# Tuning a nanobody against a DUF4268 domain protein

The starting nanobody (VHH) sat against the C-terminal tail of a DUF4268 domain-containing protein from Coriobacteriales. All structures and binding outcomes here were computed, not measured.

Target: MTPVWRGFLASLSPSCSAAARGCEGGKRSFRDAQRTRLAYWTLYQEVAAKHPEFLEEFVPHKAATRLYSDLRLDSPAYHIALLINTQAGRTGIEFYVPSDKTIGHLAIANKELFEERLGLAAEPFDARKASGVRFYKDDHPIKDNEEAWPGYIEEQLAWALEMKKVLTEIGLTV

Starting nanobody: QVQLVESGGGLVQAGGSLRLSCAASGSTSIGGNMGWYRQAPGKQRELVAAIALVGNTKYADSVKGRFTLSRDNAKNTVYLQMNSLKPEDTAVYYCNVKAAGNYWGQGTQVTVSS

Co-folded model of the target and the binder:
Amino acid sequence: MTPVWRGFLASLSPSCSAAARGCEGGKRSFRDAQRTRLAYWTLYQEVAAKHPEFLEEFVPHKAATRLYSDLRLDSPAYHIALLINTQAGRTGIEFYVPSDKTIGHLAIANKELFEERLGLAAEPFDARKASGVRFYKDDHPIKDNEEAWPGYIEEQLAWALEMKKVLTEIGLTV
Amino acid sequence: QVQLVESGGGLVQAGGSLRLSCAASGSTSIGGNMGWYRQAPGKQRELVAAIALVGNTKYADSVKGRFTLSRDNAKNTVYLQMNSLKPEDTAVYYCNVKAAGNYWGQGTQVTVSS
Repeated sequence: MTPVWRGFLASLSPSCSAAARGCEGGKRSFRDAQRTRLAYWTLYQEVAAKHPEFLEEFVPHKAATRLYSDLRLDSPAYHIALLINTQAGRTGIEFYVPSDKTIGHLAIANKELFEERLGLAAEPFDARKASGVRFYKDDHPIKDNEEAWPGYIEEQLAWALEMKKVLTEIGLTV
Repeated sequence: QVQLVESGGGLVQAGGSLRLSCAASGSTSIGGNMGWYRQAPGKQRELVAAIALVGNTKYADSVKGRFTLSRDNAKNTVYLQMNSLKPEDTAVYYCNVKAAGNYWGQGTQVTVSS
């Protein structure tokens, strides 16, 4: 019901018997995806540790099984998040504003500058509470493709640094 | 292009105060961070204080508690109130605007005598 398994426990429903191929495949696939994401974020910490320019600006979040890894800025009112999607085979980055629509809308109003600087198409979002801009890089297989992960991570470190520069230029962060 | 008009520098005794002003204008003077850097002879230019459009501020450790940065967004103007000045605050102070570009003022001398 609630996405408590955004982290760990995918419900083992009664419909997920060992005899049901799709159910067994779904359970194994879900746990495989969690393991993959944890491994990705663990490598991210290792790669980020080799980039003093990134560490001057950010503290890498502890590795977890989530689709994202948050990067704190100068206020709890907003943050950057690095994104992965193991099913879609893509990586990404977002500027996320949990509730202050003035900040979120200013970022959305400047989406073309973010697009220009990141070389990625902006996907603005304006939900009931949260707002901001997301960016994805497609054709980035993650599952069973660990040899590519350092390159993906290098891209994400560079995107985070550049996104912070844009945020400073439009007056959202110091 | 952004044009910066600085004022307020000068000579002051230690313990005194000065107020610097910087007004930004031009065809692209929308949003962005505003602030002050300083450079003493033989030293690298260093951040003194910066303020975001949304009001967040950042200060160099050496000036915290003594300097206060504020901005008037309607006038695109930033003010640096410098209190309890020390001889080590002696420097050329530069207005800086980070918008769709990085713009610098001509600099104004602040001299603090002991």

Numbering runs sequentially along each chain, not by an antibody scheme. In CDR1, Asn33 packed against target Thr168 and Val174 and hydrogen-bonded to the backbone of Thr173. In CDR2, Leu53 and Val54 made backbone hydrogen bonds with target Gly171, Asn56 hydrogen-bonded to target Asp74 and Tyr78, and Lys58 rested on target Val174. CDR3 contributed Lys98, lying against target Thr168.

## N33D and A100M

Pairing N33D in CDR1 with A100M in CDR3 gave much lower predicted affinity than the start. Asn33 had gripped the target's tail, while Ala100 only grazed target Glu169. The variant had no reliable pose. Aspartate cannot donate a hydrogen bond as asparagine does, which may have mattered, but neither change was tested alone.

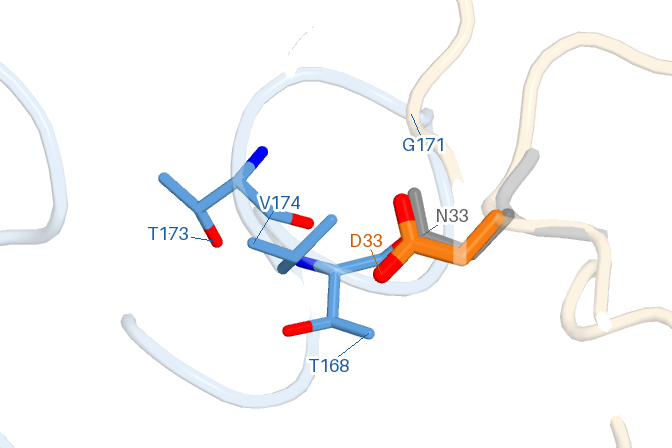
N33D overlaid on the earlier pose near target Thr168, Thr173 and Val174, with the old side chain gray, the new one orange and target residues blue. Each close-up shows one of several predicted models, with close polar atoms joined by dashes; some don't hold up in repeat predictions, and the text doesn't count them.

## N56D

With N56D, predicted affinity was lower. Asn56 had hydrogen-bonded to target Asp74 and Tyr78 and packed on Val174, whereas the variant could not be placed with confidence. A negative charge beside Asp74 is a plausible cause.

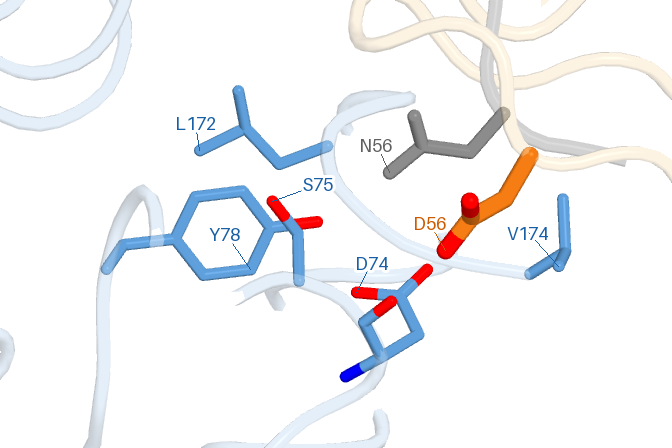
N56D with target Asp74, Tyr78 and Val174.

## A52S

A52S in CDR2 lowered predicted affinity. Ala52 had lightly touched the target's tail from Gly171 to Val174, and the serine version settled into no clear pose. Those faint contacts do not explain the drop.

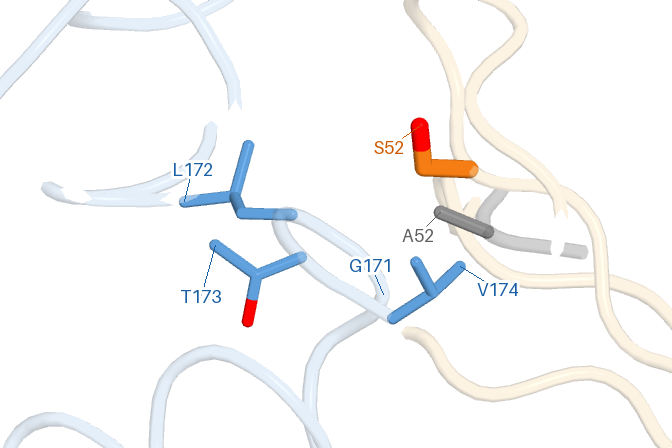
A52S beside target Gly171 through Val174.

## G32L

Predicted affinity also fell with G32L in CDR1. Gly32 had skimmed target Thr168 through Gly171, and with leucine the placement became uncertain. A branched side chain may have fitted poorly in this particular arrangement.

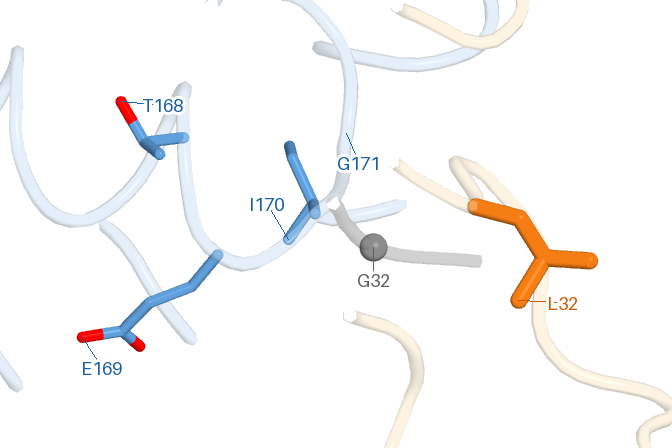
G32L beside target Thr168 through Gly171.

## G31I and A100V

Together, G31I and A100V gave much higher predicted affinity, and this became the best design so far. Both original residues had just brushed target Glu169. Now the pose shifted: Val100 packed on target Ala109, a natural match of small hydrophobic side chains, while Ile31 made no steady contact.

Elsewhere, binder Ile30 gained packing on target His105 and Leu106. Asn33 left target Thr168 and formed a backbone hydrogen bond with Gly171, which Leu53 released. The gain cannot be assigned to either change alone.

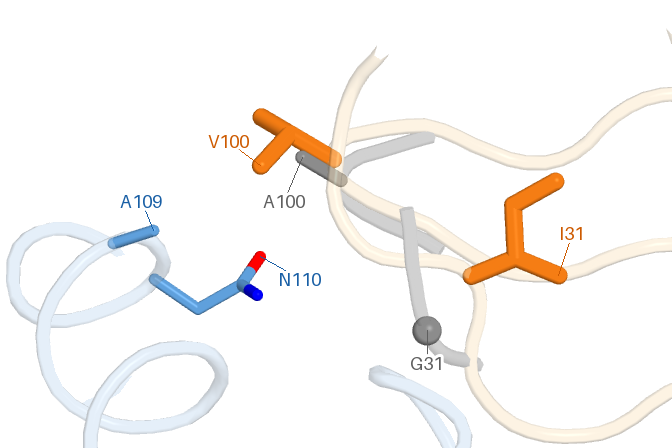
A100V and G31I with target Ala109 and Asn110, the old binder overlaid on the new pose.

## V54Y

V54Y left predicted affinity far below that of the best design so far. Val54 had only grazed target Ser75, Ala77, Tyr78 and Ile103. Tyrosine hydrogen-bonded to target Asp100 and packed on it and Ile103, while binder Ile30 traded target His105 for Thr102. The ring may have nudged the binder out of position, at a cost its new contacts did not repay.

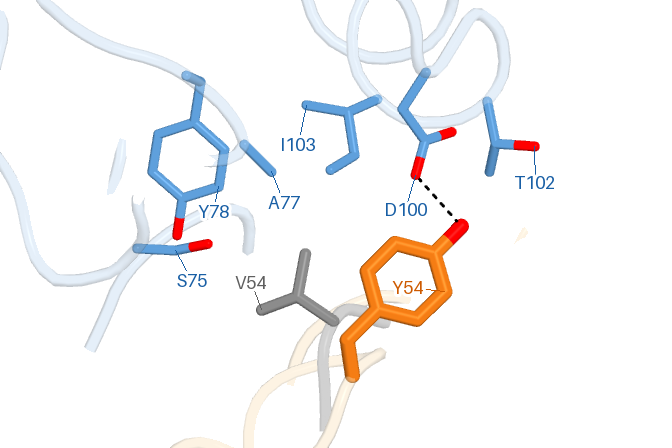
V54Y with target Tyr78, Asp100 and Ile103.

## A52L and L53N

The combination of A52L and L53N sharply lowered predicted affinity. Ala52 had been in light contact with target Leu172 and Val174, and Leu53 with target Thr102. No dependable pose remained. Crowding at 52 or lost hydrophobic surface at 53 could each be responsible.

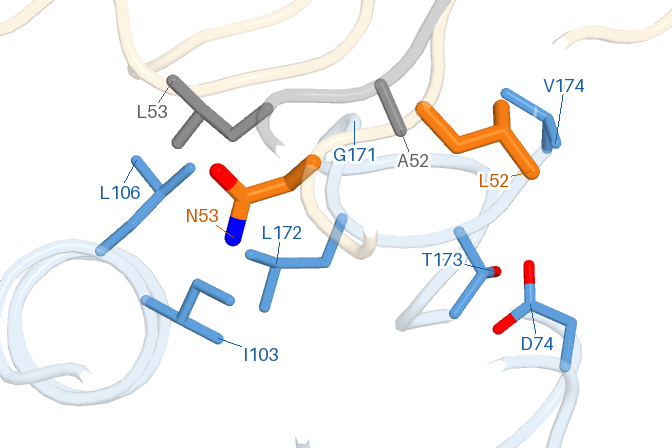
A52L and L53N overlaid on the earlier pose, near target Ile103, Leu106, Leu172 and Val174.

## K98Q

Predicted affinity was much lower with K98Q. Lys98 had lain along target Glu169, Ile170 and Gly171, where a helix ends, and the glutamine variant had no convincing placement. Lysine's long chain and positive charge probably suit this spot, since both the glutamate and the helix's C-terminal end attract a cation.

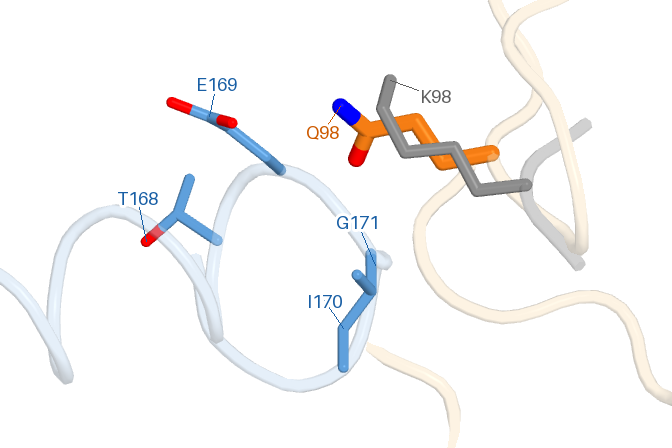
K98Q with target Glu169, Ile170 and Gly171.

## I51G

I51G brought a large fall in predicted affinity. Ile51 had made only marginal contact with target Val174, yet the pose became unreliable without it. This residue usually packs into a nanobody's own fold, so the likelier loss was support for CDR2.

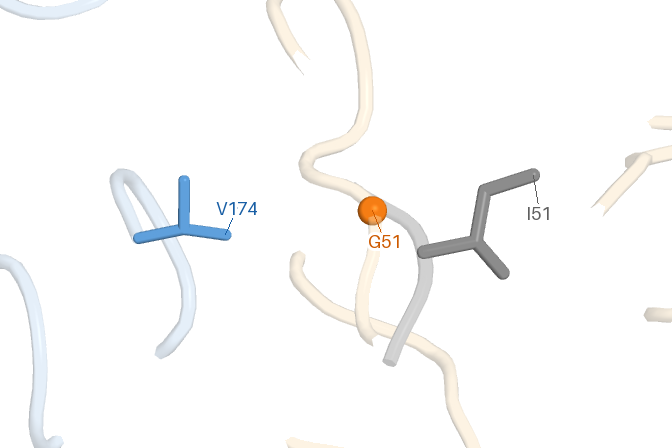
I51G near target Val174.

## V100I

V100I came out lower in predicted affinity. Isoleucine packed on target Ala109 just as valine had, and binder Leu53 gained packing on target Thr102. The contacts offer no clear explanation, though the extra carbon may have been a poor fit.

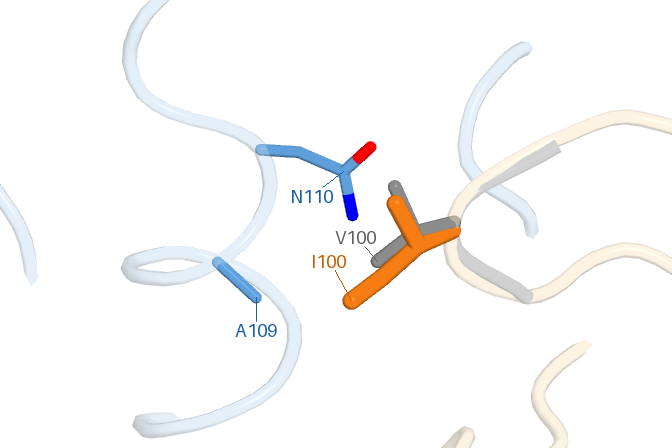
V100I with target Ala109 and Asn110.

## G32R

G32R left predicted affinity about the same and was not kept. Gly32 had lightly touched target Leu106 and Gly171. Arginine packed on both and on Leu172, and hydrogen-bonded to the backbone of Ile170. Binder Asn56 gained packing on target Asp74, but Ile30 lost target His105 and Lys98 lost target Glu169. The shifted pose evidently had room for a flexible side chain here, with gains and losses perhaps cancelling.

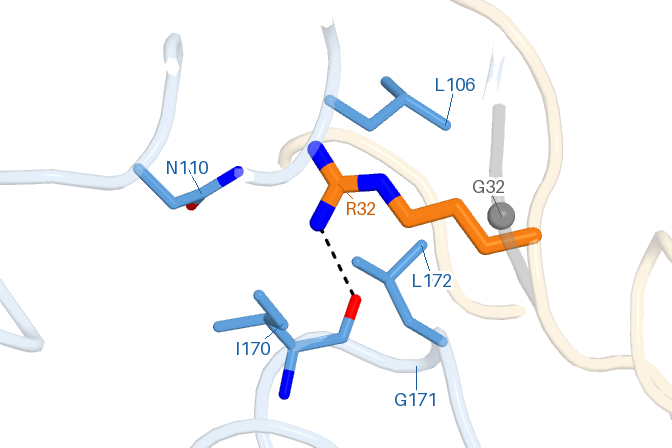
G32R with target Leu106, Ile170, Gly171 and Leu172.

## V100L

Predicted affinity dropped with V100L. Where valine had packed on target Ala109, leucine merely brushed Ala109 and Asn110. Binder Ile30 gained contact with target Thr102, and Val54 with target Tyr78. Alongside V100I, this suggested that valine's compact size suited the helix surface better.

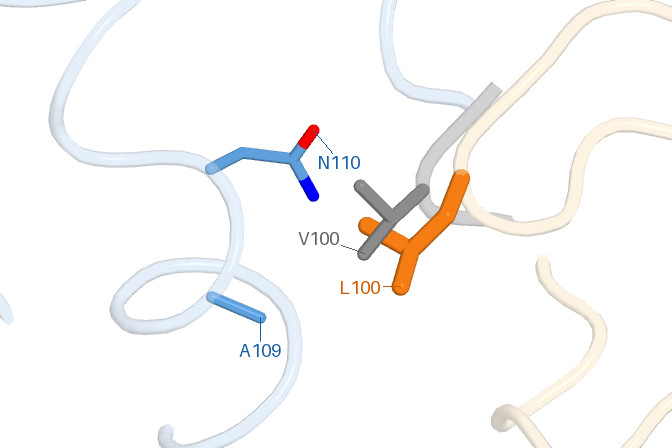
V100L with target Ala109 and Asn110.

## A52T and K98G

A52T with K98G gave far lower predicted affinity. Ala52 had grazed target Leu172 and Val174, Lys98 had covered target Glu169 through Gly171, and the variant lacked a trustworthy pose. Given K98Q, losing the lysine could have been enough, but the threonine's share is unknown.

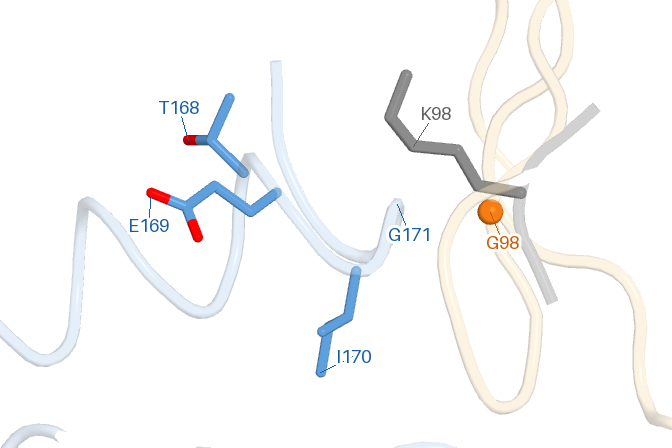
K98G with target Glu169, Ile170 and Gly171.

## I51T

With I51T, predicted affinity fell steeply. Threonine kept the same faint contact with target Val174, and binder Val54 gained packing on target Tyr78. Neither accounts for the loss. As with glycine, the likely problem was less hydrophobic bulk beneath CDR2.

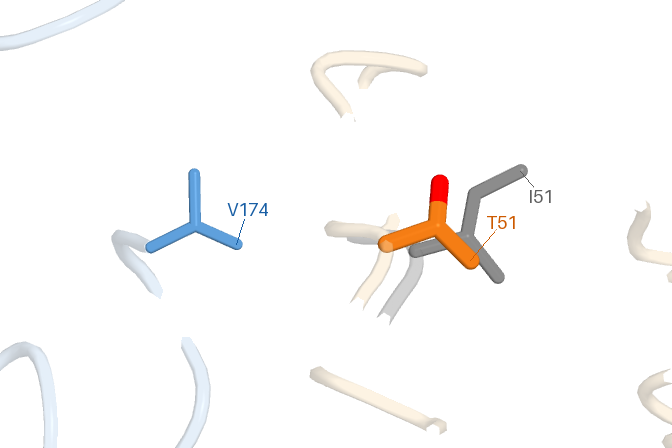
I51T near target Val174.

## K58F

K58F made predicted affinity much lower. Lys58 had packed on target Val174, while the phenylalanine version could not be positioned reliably. Val174 ends the modelled chain, so a flexible, positive side chain may suit its terminal carboxylate better than a rigid ring does.

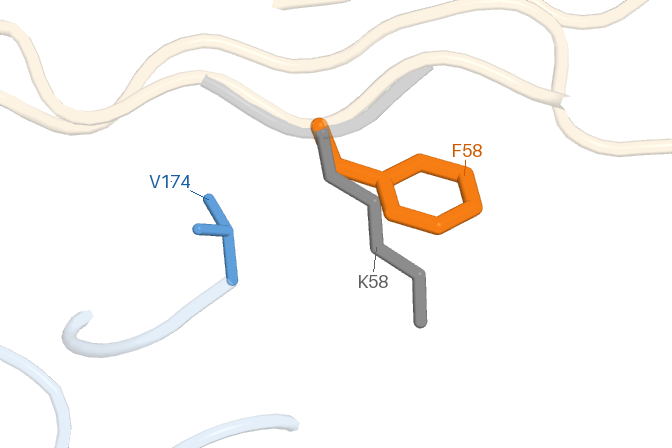
K58F overlaid on the earlier pose beside target Val174.

## I30A

Predicted affinity was higher with I30A, making it the best design so far, with G31I and A100V retained. Ile30 had packed on target His105 and Leu106, whereas alanine only skimmed Thr102 and Leu106. Binder Val54 gained packing on target Ser75, and Lys98 lost it on target Glu169. Trimming the side chain may have let the binder settle more comfortably against the helix.

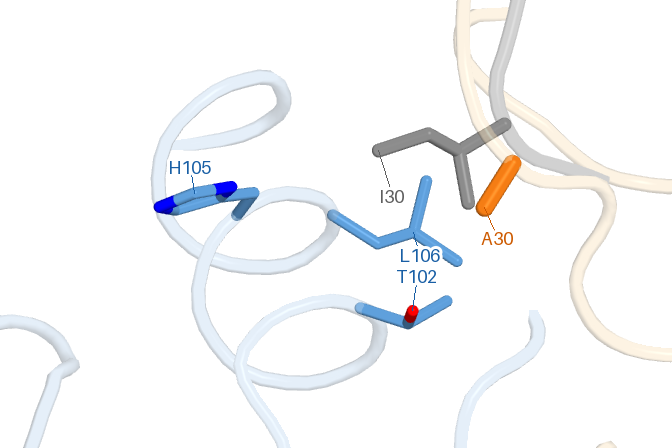
I30A with target Thr102, His105 and Leu106.

## A52S on the current design

This time A52S raised predicted affinity and was carried forward. Serine touched target Leu172 and Val174 as lightly as alanine had, while neighboring Leu53 gained packing on target Thr102. The same change had lowered predicted affinity in the starting design, so its effect apparently depended on the intervening changes and the shifted pose.

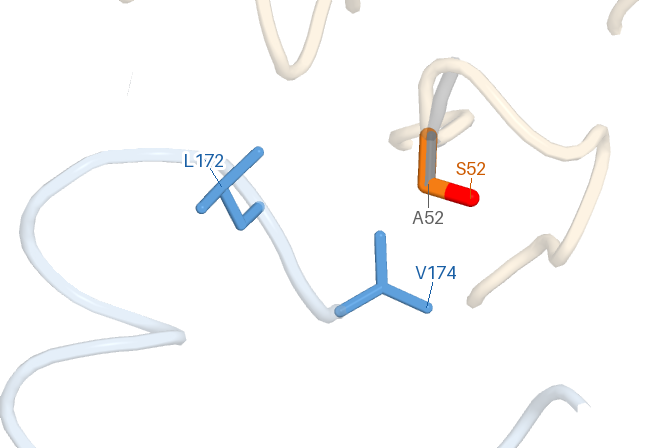
A52S with target Leu172 and Val174.

## The resulting design

The best design overall carried I30A, G31I, A52S and A100V. It had a confidently modelled interface and much higher predicted affinity than the start.

Final nanobody: QVQLVESGGGLVQAGGSLRLSCAASGSTSAIGNMGWYRQAPGKQRELVAAISLVGNTKYADSVKGRFTLSRDNAKNTVYLQMNSLKPEDTAVYYCNVKAVGNYWGQGTQVTVSS

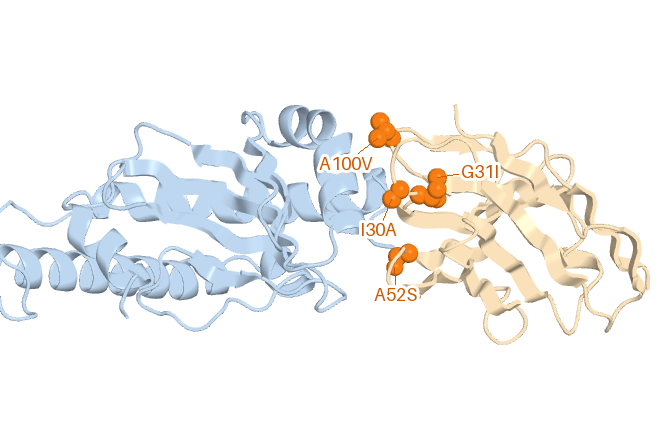
The final complex, with the target pale blue, the binder pale orange and side chains differing from the start as orange spheres.

## What this target wants

The predictions favor a binder that holds the target's C-terminal tail while reaching the nearby helix and the Asp74 loop. In the final model, Asn33 hydrogen-bonded to the backbone of target Gly171 and Thr173, and Asn56 to target Asp74, both roles suited to a neutral amide. Long, positive lysines were favored at 98, against target Glu169 through Gly171, and at 58, against target Val174.

Along the helix, binder Leu53 packed on target Thr102, the backbone of Ala99 hydrogen-bonded to target Asn110, and Val100 packed on target Ala109. The predictions favor compact side chains nearby: valine at 100, alanine at 30 and, with the other changes in place, serine at 52. They also favor keeping hydrophobic Ile51, probably as support for CDR2.

They argue against an acid at 56, the aromatics tried at 54 and 58, anything larger than valine at 100, and replacing Lys98. Extra contacts alone were a poor guide, since Tyr54 and Arg32 both added some without raising predicted affinity.